User: The target is a CdiI immunity protein domain-containing protein from Pseudomonas.

Target sequence: MLPTPADIDALIGFLPQLYPNGVPIEAYTFKEPHPWPIYAKVVDDFYEQARKDCWLDIDYRPTADRLVSEPGAIEQASLAQLQSLVTYYVRGERFCDGHWGTMIAKGYVQRLLTRLAQLREAM

Starting nanobody, numbered sequentially along the chain: EVQLVESGGGLVQPGGSLTLSCAASGFSISIFLMAWYRQAPGKKRELVAFIFANGIKHYMDSVKGRFTISRDNAKNSVYLQMNSLRAEDTAVYYCAARLPGPKDLSWGQGTLVTVSS

Computed backbone of the complex, before any changes:
Amino acid sequence: MLPTPADIDALIGFLPQLYPNGVPIEAYTFKEPHPWPIYAKVVDDFYEQARKDCWLDIDYRPTADRLVSEPGAIEQASLAQLQSLVTYYVRGERFCDGHWGTMIAKGYVQRLLTRLAQLREAM
Amino acid sequence: EVQLVESGGGLVQPGGSLTLSCAASGFSISIFLMAWYRQAPGKKRELVAFIFANGIKHYMDSVKGRFTISRDNAKNSVYLQMNSLRAEDTAVYYCAARLPGPKDLSWGQGTLVTVSS
């Protein structure tokens, strides 16, 4: 099932919040003595939106791996391929503390949401 | 059985360097957060540095620029390179892993670092 225009609008609305003036927010802090991330509220809110069933692709790994490794691939991605990348973002934190923060800091989320906004504009 | 075994501690002069090693057994470190802590006599155990499974490193301000944490997943080991050592770095250094279970962290037994003239 592909996301609707309303689903897309709800997700792309996070772009200026996560990247004010094009610069990634500080996505997390930590609190001694615990060395794991405490995410900013906006990052938690983005997760709650991104984990909705309309963004789930259970076969996401091959597509998502390609999108994150190949230069320019995200900028040419289809909606279905972006769905795979959203699932990659959502699920990665359970396997790696800091995954969400890394994806935000390295600009993968910026490129994902920018491409999604482009596709939305052409609808 | 899960084990973390630290080594490389010893006596070093101020300004000197040491490399601590942490060998893990009973689990693969490849998907887990690994950390170094230290405890000086009469003080609380404090976080020193940690490294995420994806290789992102974090340091407490007191050691930033002087210490480097690294991981070698193939050798199932974590390292702490300590440079420009100071007397206040004297402590027992502990390796820790964030593993599933009732405790937040699993601990090694520690290795003593003494920085003294």

Every structure and binding outcome here is a prediction from modeled complexes, not a measurement.

What does the replacement I56L do in the binder's CDR2?

Reply: Predicted affinity is far lower, so the starting design remains the parent. Its Ile56 only grazes target Tyr28 and Thr102, yet with leucine the binder has no reliably modeled position on the target. The two side chains are the same size but branch at different carbons, so shape may matter here, though such light contacts do not explain so large a loss.

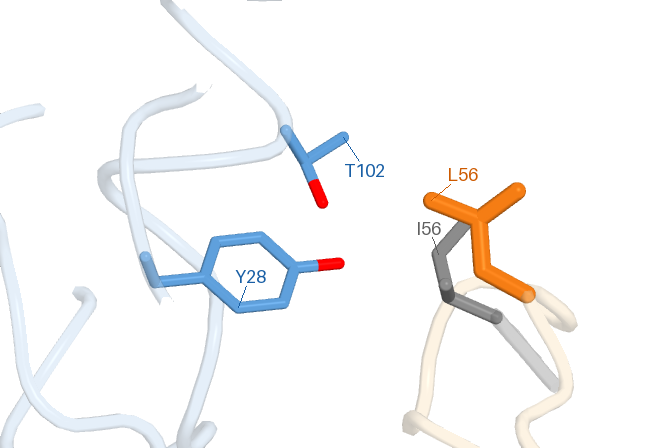
I56L near target Tyr28 and Thr102, with the old side chain in gray, the new one in orange and target residues in blue. Here and below, any dashes link polar atoms that lie close in one sampled model; the text counts only contacts that most of the models share.

User: What about an aromatic ring there, I56F?

Reply: This variant is predicted to bind far more weakly, and Ile56 stays. The light contact with target Tyr28 and Thr102 gives way to an uncertain binding arrangement. Phenylalanine is bulkier than isoleucine and, like leucine, lacks a branch at the beta carbon, next to the backbone. Either difference could contribute.

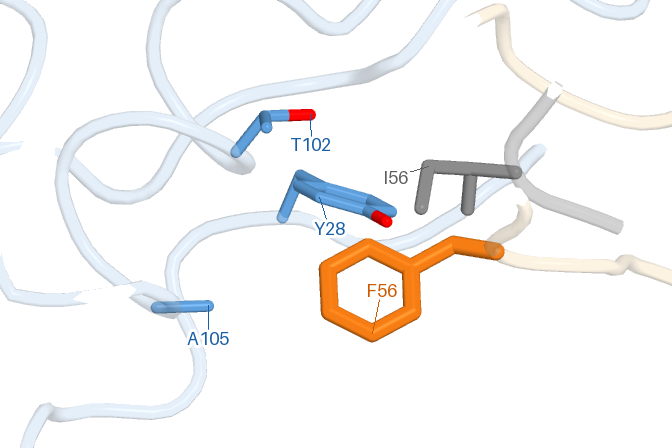
I56F with target Tyr28, Thr102 and Ala105.

User: How does H58N, also in CDR2, fare?

Reply: It is expected to hurt badly and is not kept. The parent's His58 both hydrogen-bonds to target Tyr28 and rests against it, whereas the variant yields no dependable complex. Asparagine can form hydrogen bonds too, but it is shorter and has no ring, so it probably cannot do both jobs.

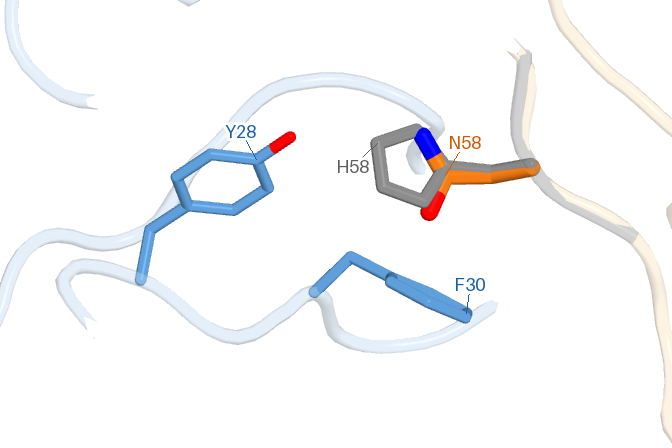
H58N laid onto the parent's pose, beside target Tyr28 and Phe30.

User: And A53W in the same loop?

Reply: That gives a much poorer predicted binder, so the parent is unchanged. Binder Ala53 sets its methyl group against target Cys96. With tryptophan, the binder cannot be placed with confidence, plausibly because a spot that suits a methyl group has no room for a double ring.

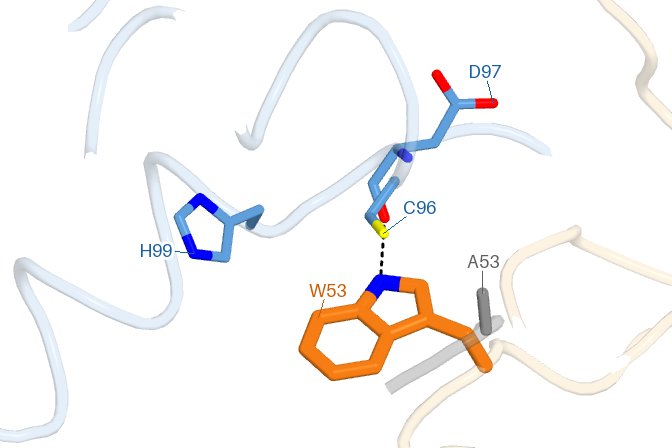
A53W with target Cys96, Asp97 and His99.

User: What happens with L33T in CDR1?

Reply: Predicted affinity is far higher, and this variant becomes the parent. Binder Leu33 lies against target Pro35, Trp36 and Asp97. Threonine keeps the Pro35 contact, gives up Trp36 and forms a hydrogen bond to Asp97. The likely benefit is that a charged carboxylate now has a hydroxyl partner in place of a purely nonpolar neighbor. Elsewhere, binder Ile31 gains contact with target Phe95, and binder Leu47 shifts from target Pro35 to Pro33, so a small resettling may contribute too.

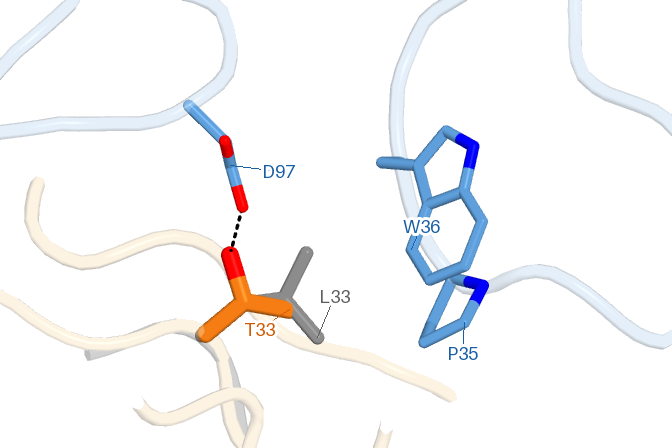
L33T with target Pro35, Trp36 and Asp97.

User: On that parent, what does I56V do?

Reply: The variant is predicted to bind more tightly, so Val56 is carried forward with Thr33. Valine brushes target Tyr28 and Thr102 just as isoleucine does, and the contacts do not explain the gain. Unlike leucine and phenylalanine, it keeps the beta branch, and it is one carbon smaller than isoleucine. A compact, beta-branched residue may simply suit this part of CDR2.

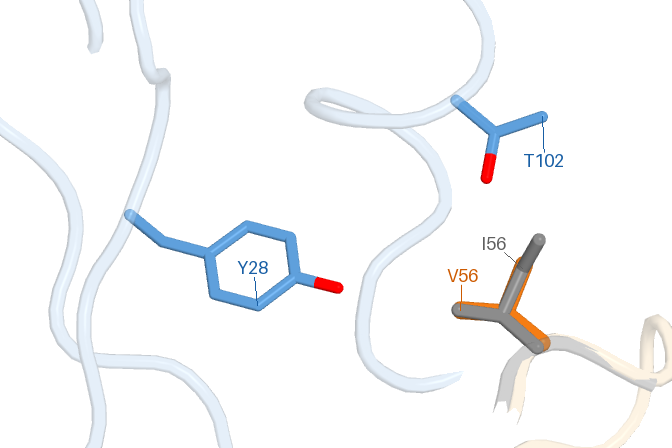
I56V beside target Tyr28 and Thr102.

User: How about F52H in CDR2?

Reply: Predicted affinity is much lower, and the parent keeps Phe52. That ring nestles among target Tyr28, Pro37, Asp97 and Gly98, while the histidine variant has no trustworthy bound arrangement. Histidine is also aromatic, but it is smaller and more polar, and probably covers this patch less well.

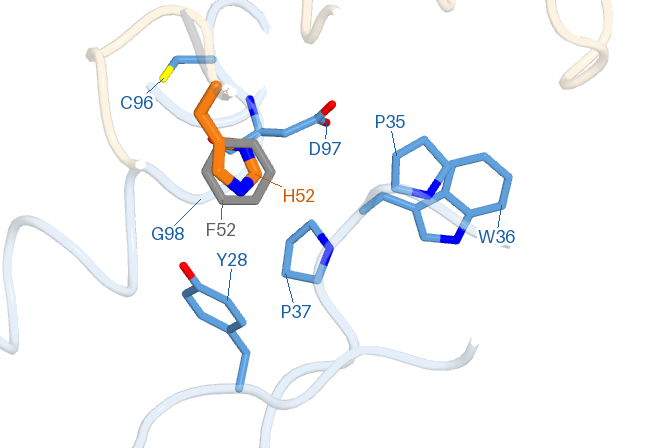
F52H laid onto the parent's pose, among target residues including Tyr28, Pro37, Asp97 and Gly98.

User: What does F50I do nearby?

Reply: It is expected to hurt severely and is dropped. Phe50, in the binder's CDR2, leans on target Phe30 and Pro35, and with isoleucine the docking becomes uncertain. Flat aromatic faces pair well with other aromatic rings and with proline. Isoleucine is hydrophobic but offers no such face, which may be what this site misses.

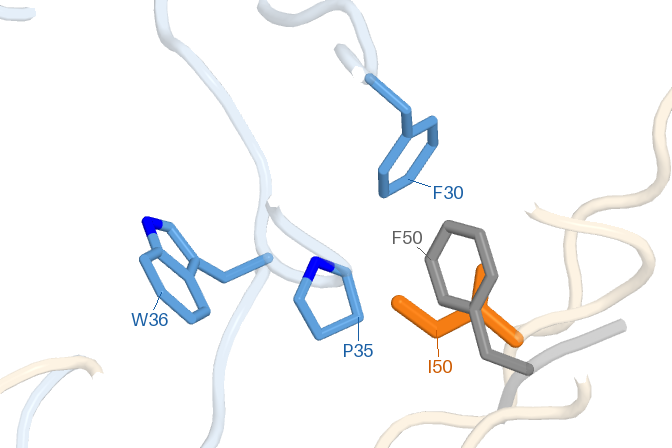
F50I with target Phe30, Pro35 and Trp36.

User: Moving to CDR3, what about D104T?

Reply: Predicted affinity is about the same, so the parent stays. Binder Asp104 touches target Trp36, whereas threonine makes no lasting contact with the target. Binder Lys103 moves against Trp36 in the variant, which may make up for the loss. The aspartate itself appears dispensable.

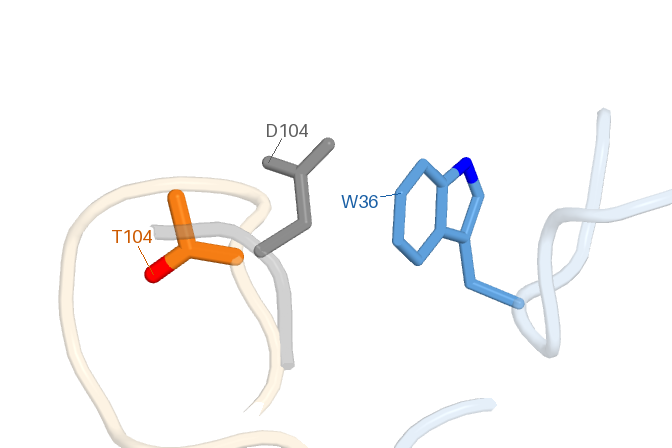
D104T beside target Trp36.

User: Back at binder position 52, how does F52I compare?

Reply: It is a far poorer predicted binder and is set aside. In place of the phenylalanine's contacts with target Tyr28, Pro37, Asp97 and Gly98, there is no well-defined complex. Since neither a polar ring nor a nonpolar branched chain substitutes, the position seems to need phenylalanine's combination of size, flatness and hydrophobicity.

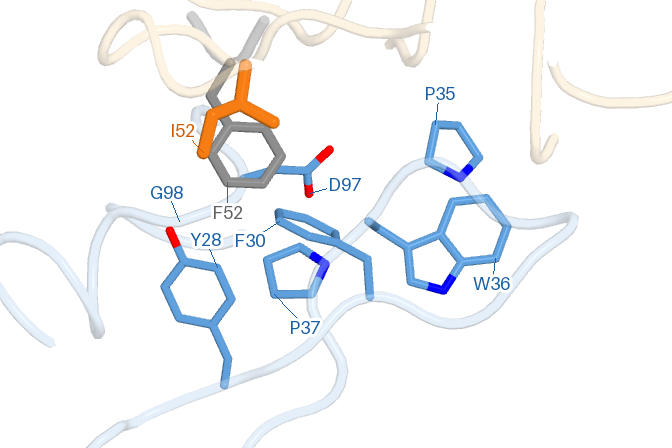
F52I among target residues including Tyr28, Phe30, Pro37, Asp97 and Gly98.

User: What is the effect of A53P?

Reply: The variant is predicted to bind more weakly, so Ala53 remains. Proline meets target Cys96 as alanine does, leaving the drop unexplained by contacts. Its ring restricts the backbone and removes an amide hydrogen, which could disturb the shape of CDR2.

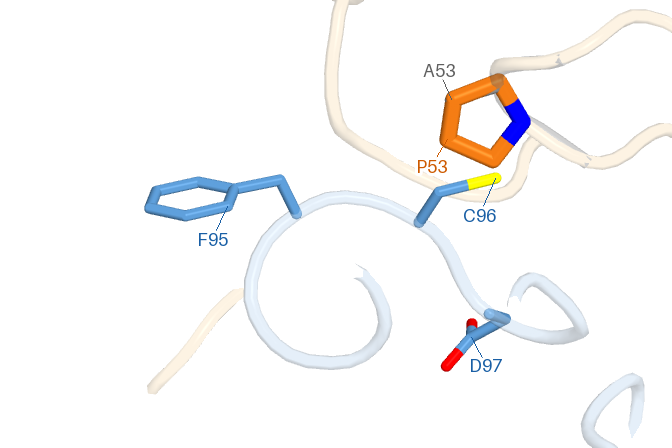
A53P with target Phe95, Cys96 and Asp97.

User: And A53S?

Reply: It is expected neither to help nor to hurt, and the parent retains alanine. Serine trades the contact with target Cys96 for a hydrogen bond to the backbone of target Phe95. A hydroxyl must give up bonds to water to make such a link, so the trade may be even. Taken with tryptophan and proline, this suggests a preference for a small residue that leaves the backbone unstrained.

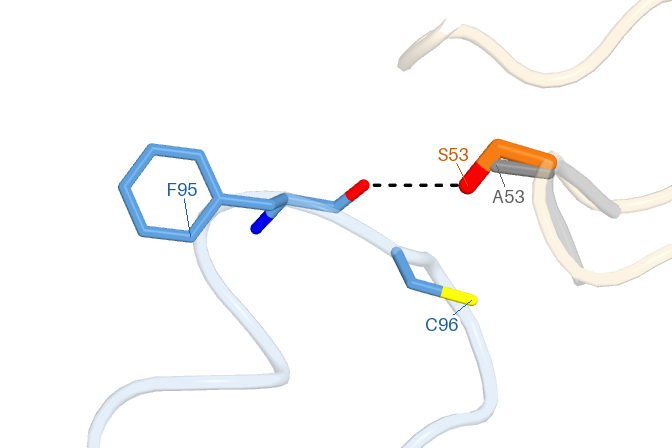
A53S beside target Phe95 and Cys96.

User: What does P102E do in the binder's CDR3?

Reply: It gives a better predicted binder, which becomes the parent. Binder Pro102 has no persistent target contact, and glutamate only skims target Trp36. The larger changes are nearby: binder Pro100 now settles against target Arg94, Cys96 and Asp97, while binder Asp104 leaves Trp36. Removing a rigid proline may let the loop rearrange, so the benefit probably has little to do with the new charge.

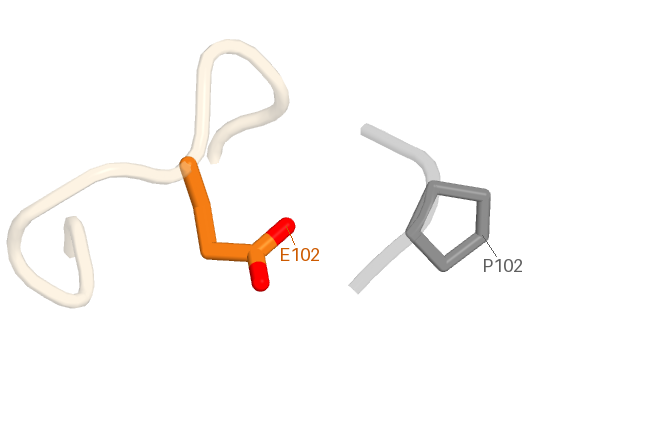
P102E with the previous binder laid onto the new pose and no target residue close enough to be drawn.

User: How does R98L fare in that loop?

Reply: Predicted affinity is far lower, so Arg98 is retained. This binder arginine lies along target Trp36 and forms a salt bridge with target Asp97. The leucine variant has no convincing placement on the target. Leucine is shorter and uncharged, so the loss of the charge pairing, and perhaps of reach, is the likely cause.

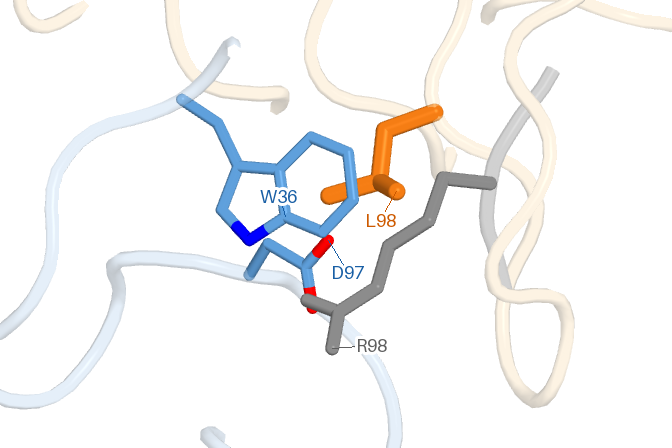
R98L with target Trp36 and Asp97.

User: What does H58N do on the current parent?

Reply: Again it is predicted to bind far more weakly, and histidine stays. Binder His58 now touches target Phe30 as well as Tyr28, and still hydrogen-bonds to Tyr28. With asparagine, the complex is once more poorly defined. The same outcome on two parents suggests that the intervening replacements do not relieve the need for this ring.

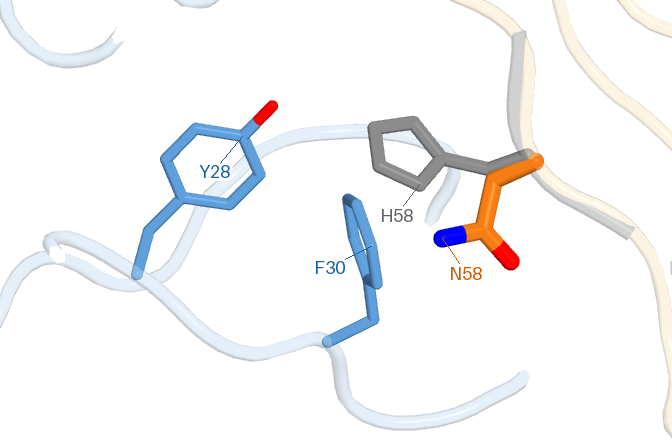
H58N laid onto the current parent's pose, with target Tyr28 and Phe30.

User: What about F50Y?

Reply: This replacement is expected to hurt greatly and is not carried forward. Binder Phe50 sits against target Phe30 and Pro35, but with tyrosine no reliable binding mode emerges. The only addition is a hydroxyl, which may crowd its neighbors or be buried without a partner. Alongside F50I, this points to a close fit around an unsubstituted ring.

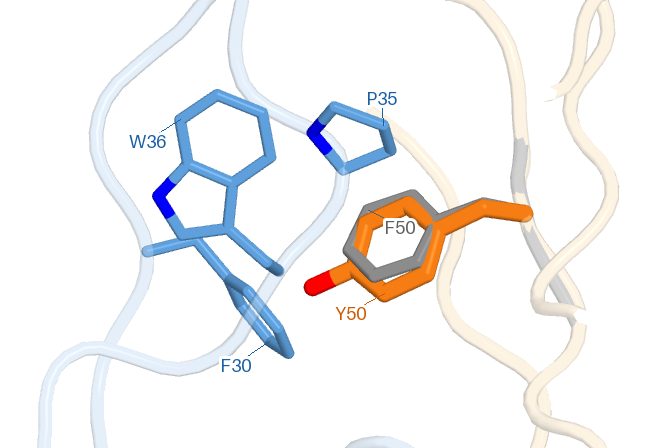
F50Y laid onto the parent's pose, with target Phe30, Pro35 and Trp36.

User: Returning to binder position 102, what does E102S do?

Reply: Predicted affinity is essentially unchanged, and the parent keeps Glu102. Serine, like glutamate, makes only glancing contact with target Trp36. Binder Tyr37 loses its packing against target Pro33 at no evident cost. This supports the idea that the negative charge is not needed.

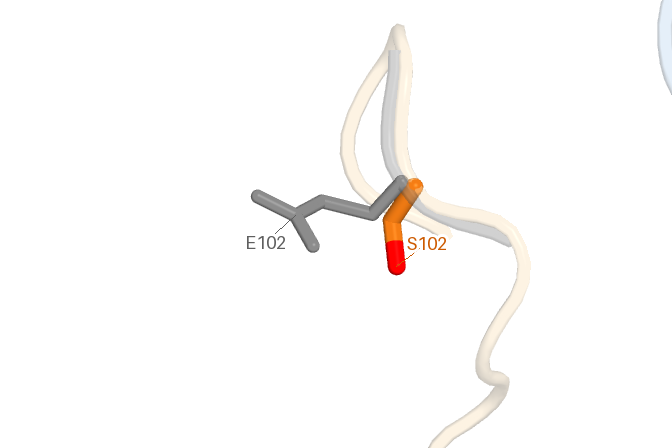
E102S, with no target residue near enough to be drawn.

User: And E102Y?

Reply: It is predicted to bind about as well as the parent, which stays in place. Tyrosine also just grazes target Trp36, and binder Leu105 loses contact with target Pro35. Acidic, small polar and aromatic residues thus fare alike here, suggesting that what matters is the absence of proline.

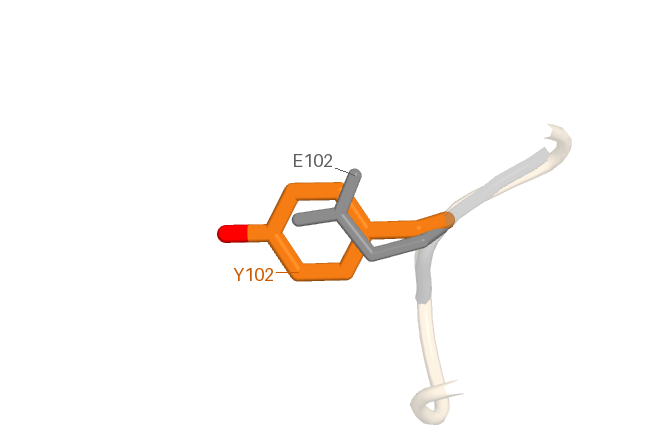
E102Y, with no target residue within drawing range.

User: Which design is best overall?

Reply: The one carrying L33T, I56V and P102E. It is predicted to bind far more tightly than the start, and its interface is modeled with confidence.

Final sequence: EVQLVESGGGLVQPGGSLTLSCAASGFSISIFTMAWYRQAPGKKRELVAFIFANGVKHYMDSVKGRFTISRDNAKNSVYLQMNSLRAEDTAVYYCAARLPGEKDLSWGQGTLVTVSS

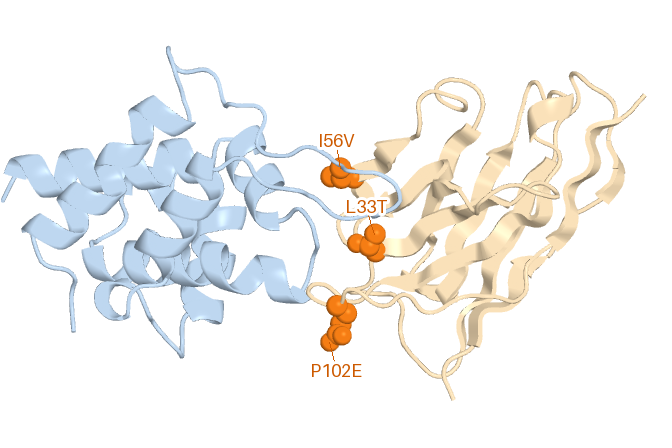
The whole final complex, with the target in pale blue, the binder in pale orange and the changed side chains Thr33, Val56 and Glu102 as orange spheres.

User: What does this target want from a binder?

Reply: The predictions favor a binder that engages two mostly loop regions of the target. The first, from Tyr28 to Pro37, is rich in aromatic rings and prolines, and is best met with rings: phenylalanine at binder positions 50 and 52, and histidine at 58, which adds a hydrogen bond to target Tyr28. Binder Tyr37, Leu47 and Met60 in the framework, and Lys103 and Leu105 in CDR3, also touch this region, though no variant tests them.

The second region, around target Asp97, favors polar partners: a hydrogen bond from binder Thr33 and a salt bridge from binder Arg98. Binder Ile31, Ala53, Asn54 and Pro100 cover the neighboring surface, with Asn54 hydrogen-bonding to target Thr102. The predictions also prefer a small alanine or serine at binder position 53, compact valine at 56, and glutamate, serine or tyrosine over proline at 102.

They argue against tryptophan or proline at 53, leucine or phenylalanine at 56, and leucine at either 33 or 98. At the ring positions, even conservative-looking replacements such as F50Y, F52H and H58N are expected to hurt greatly.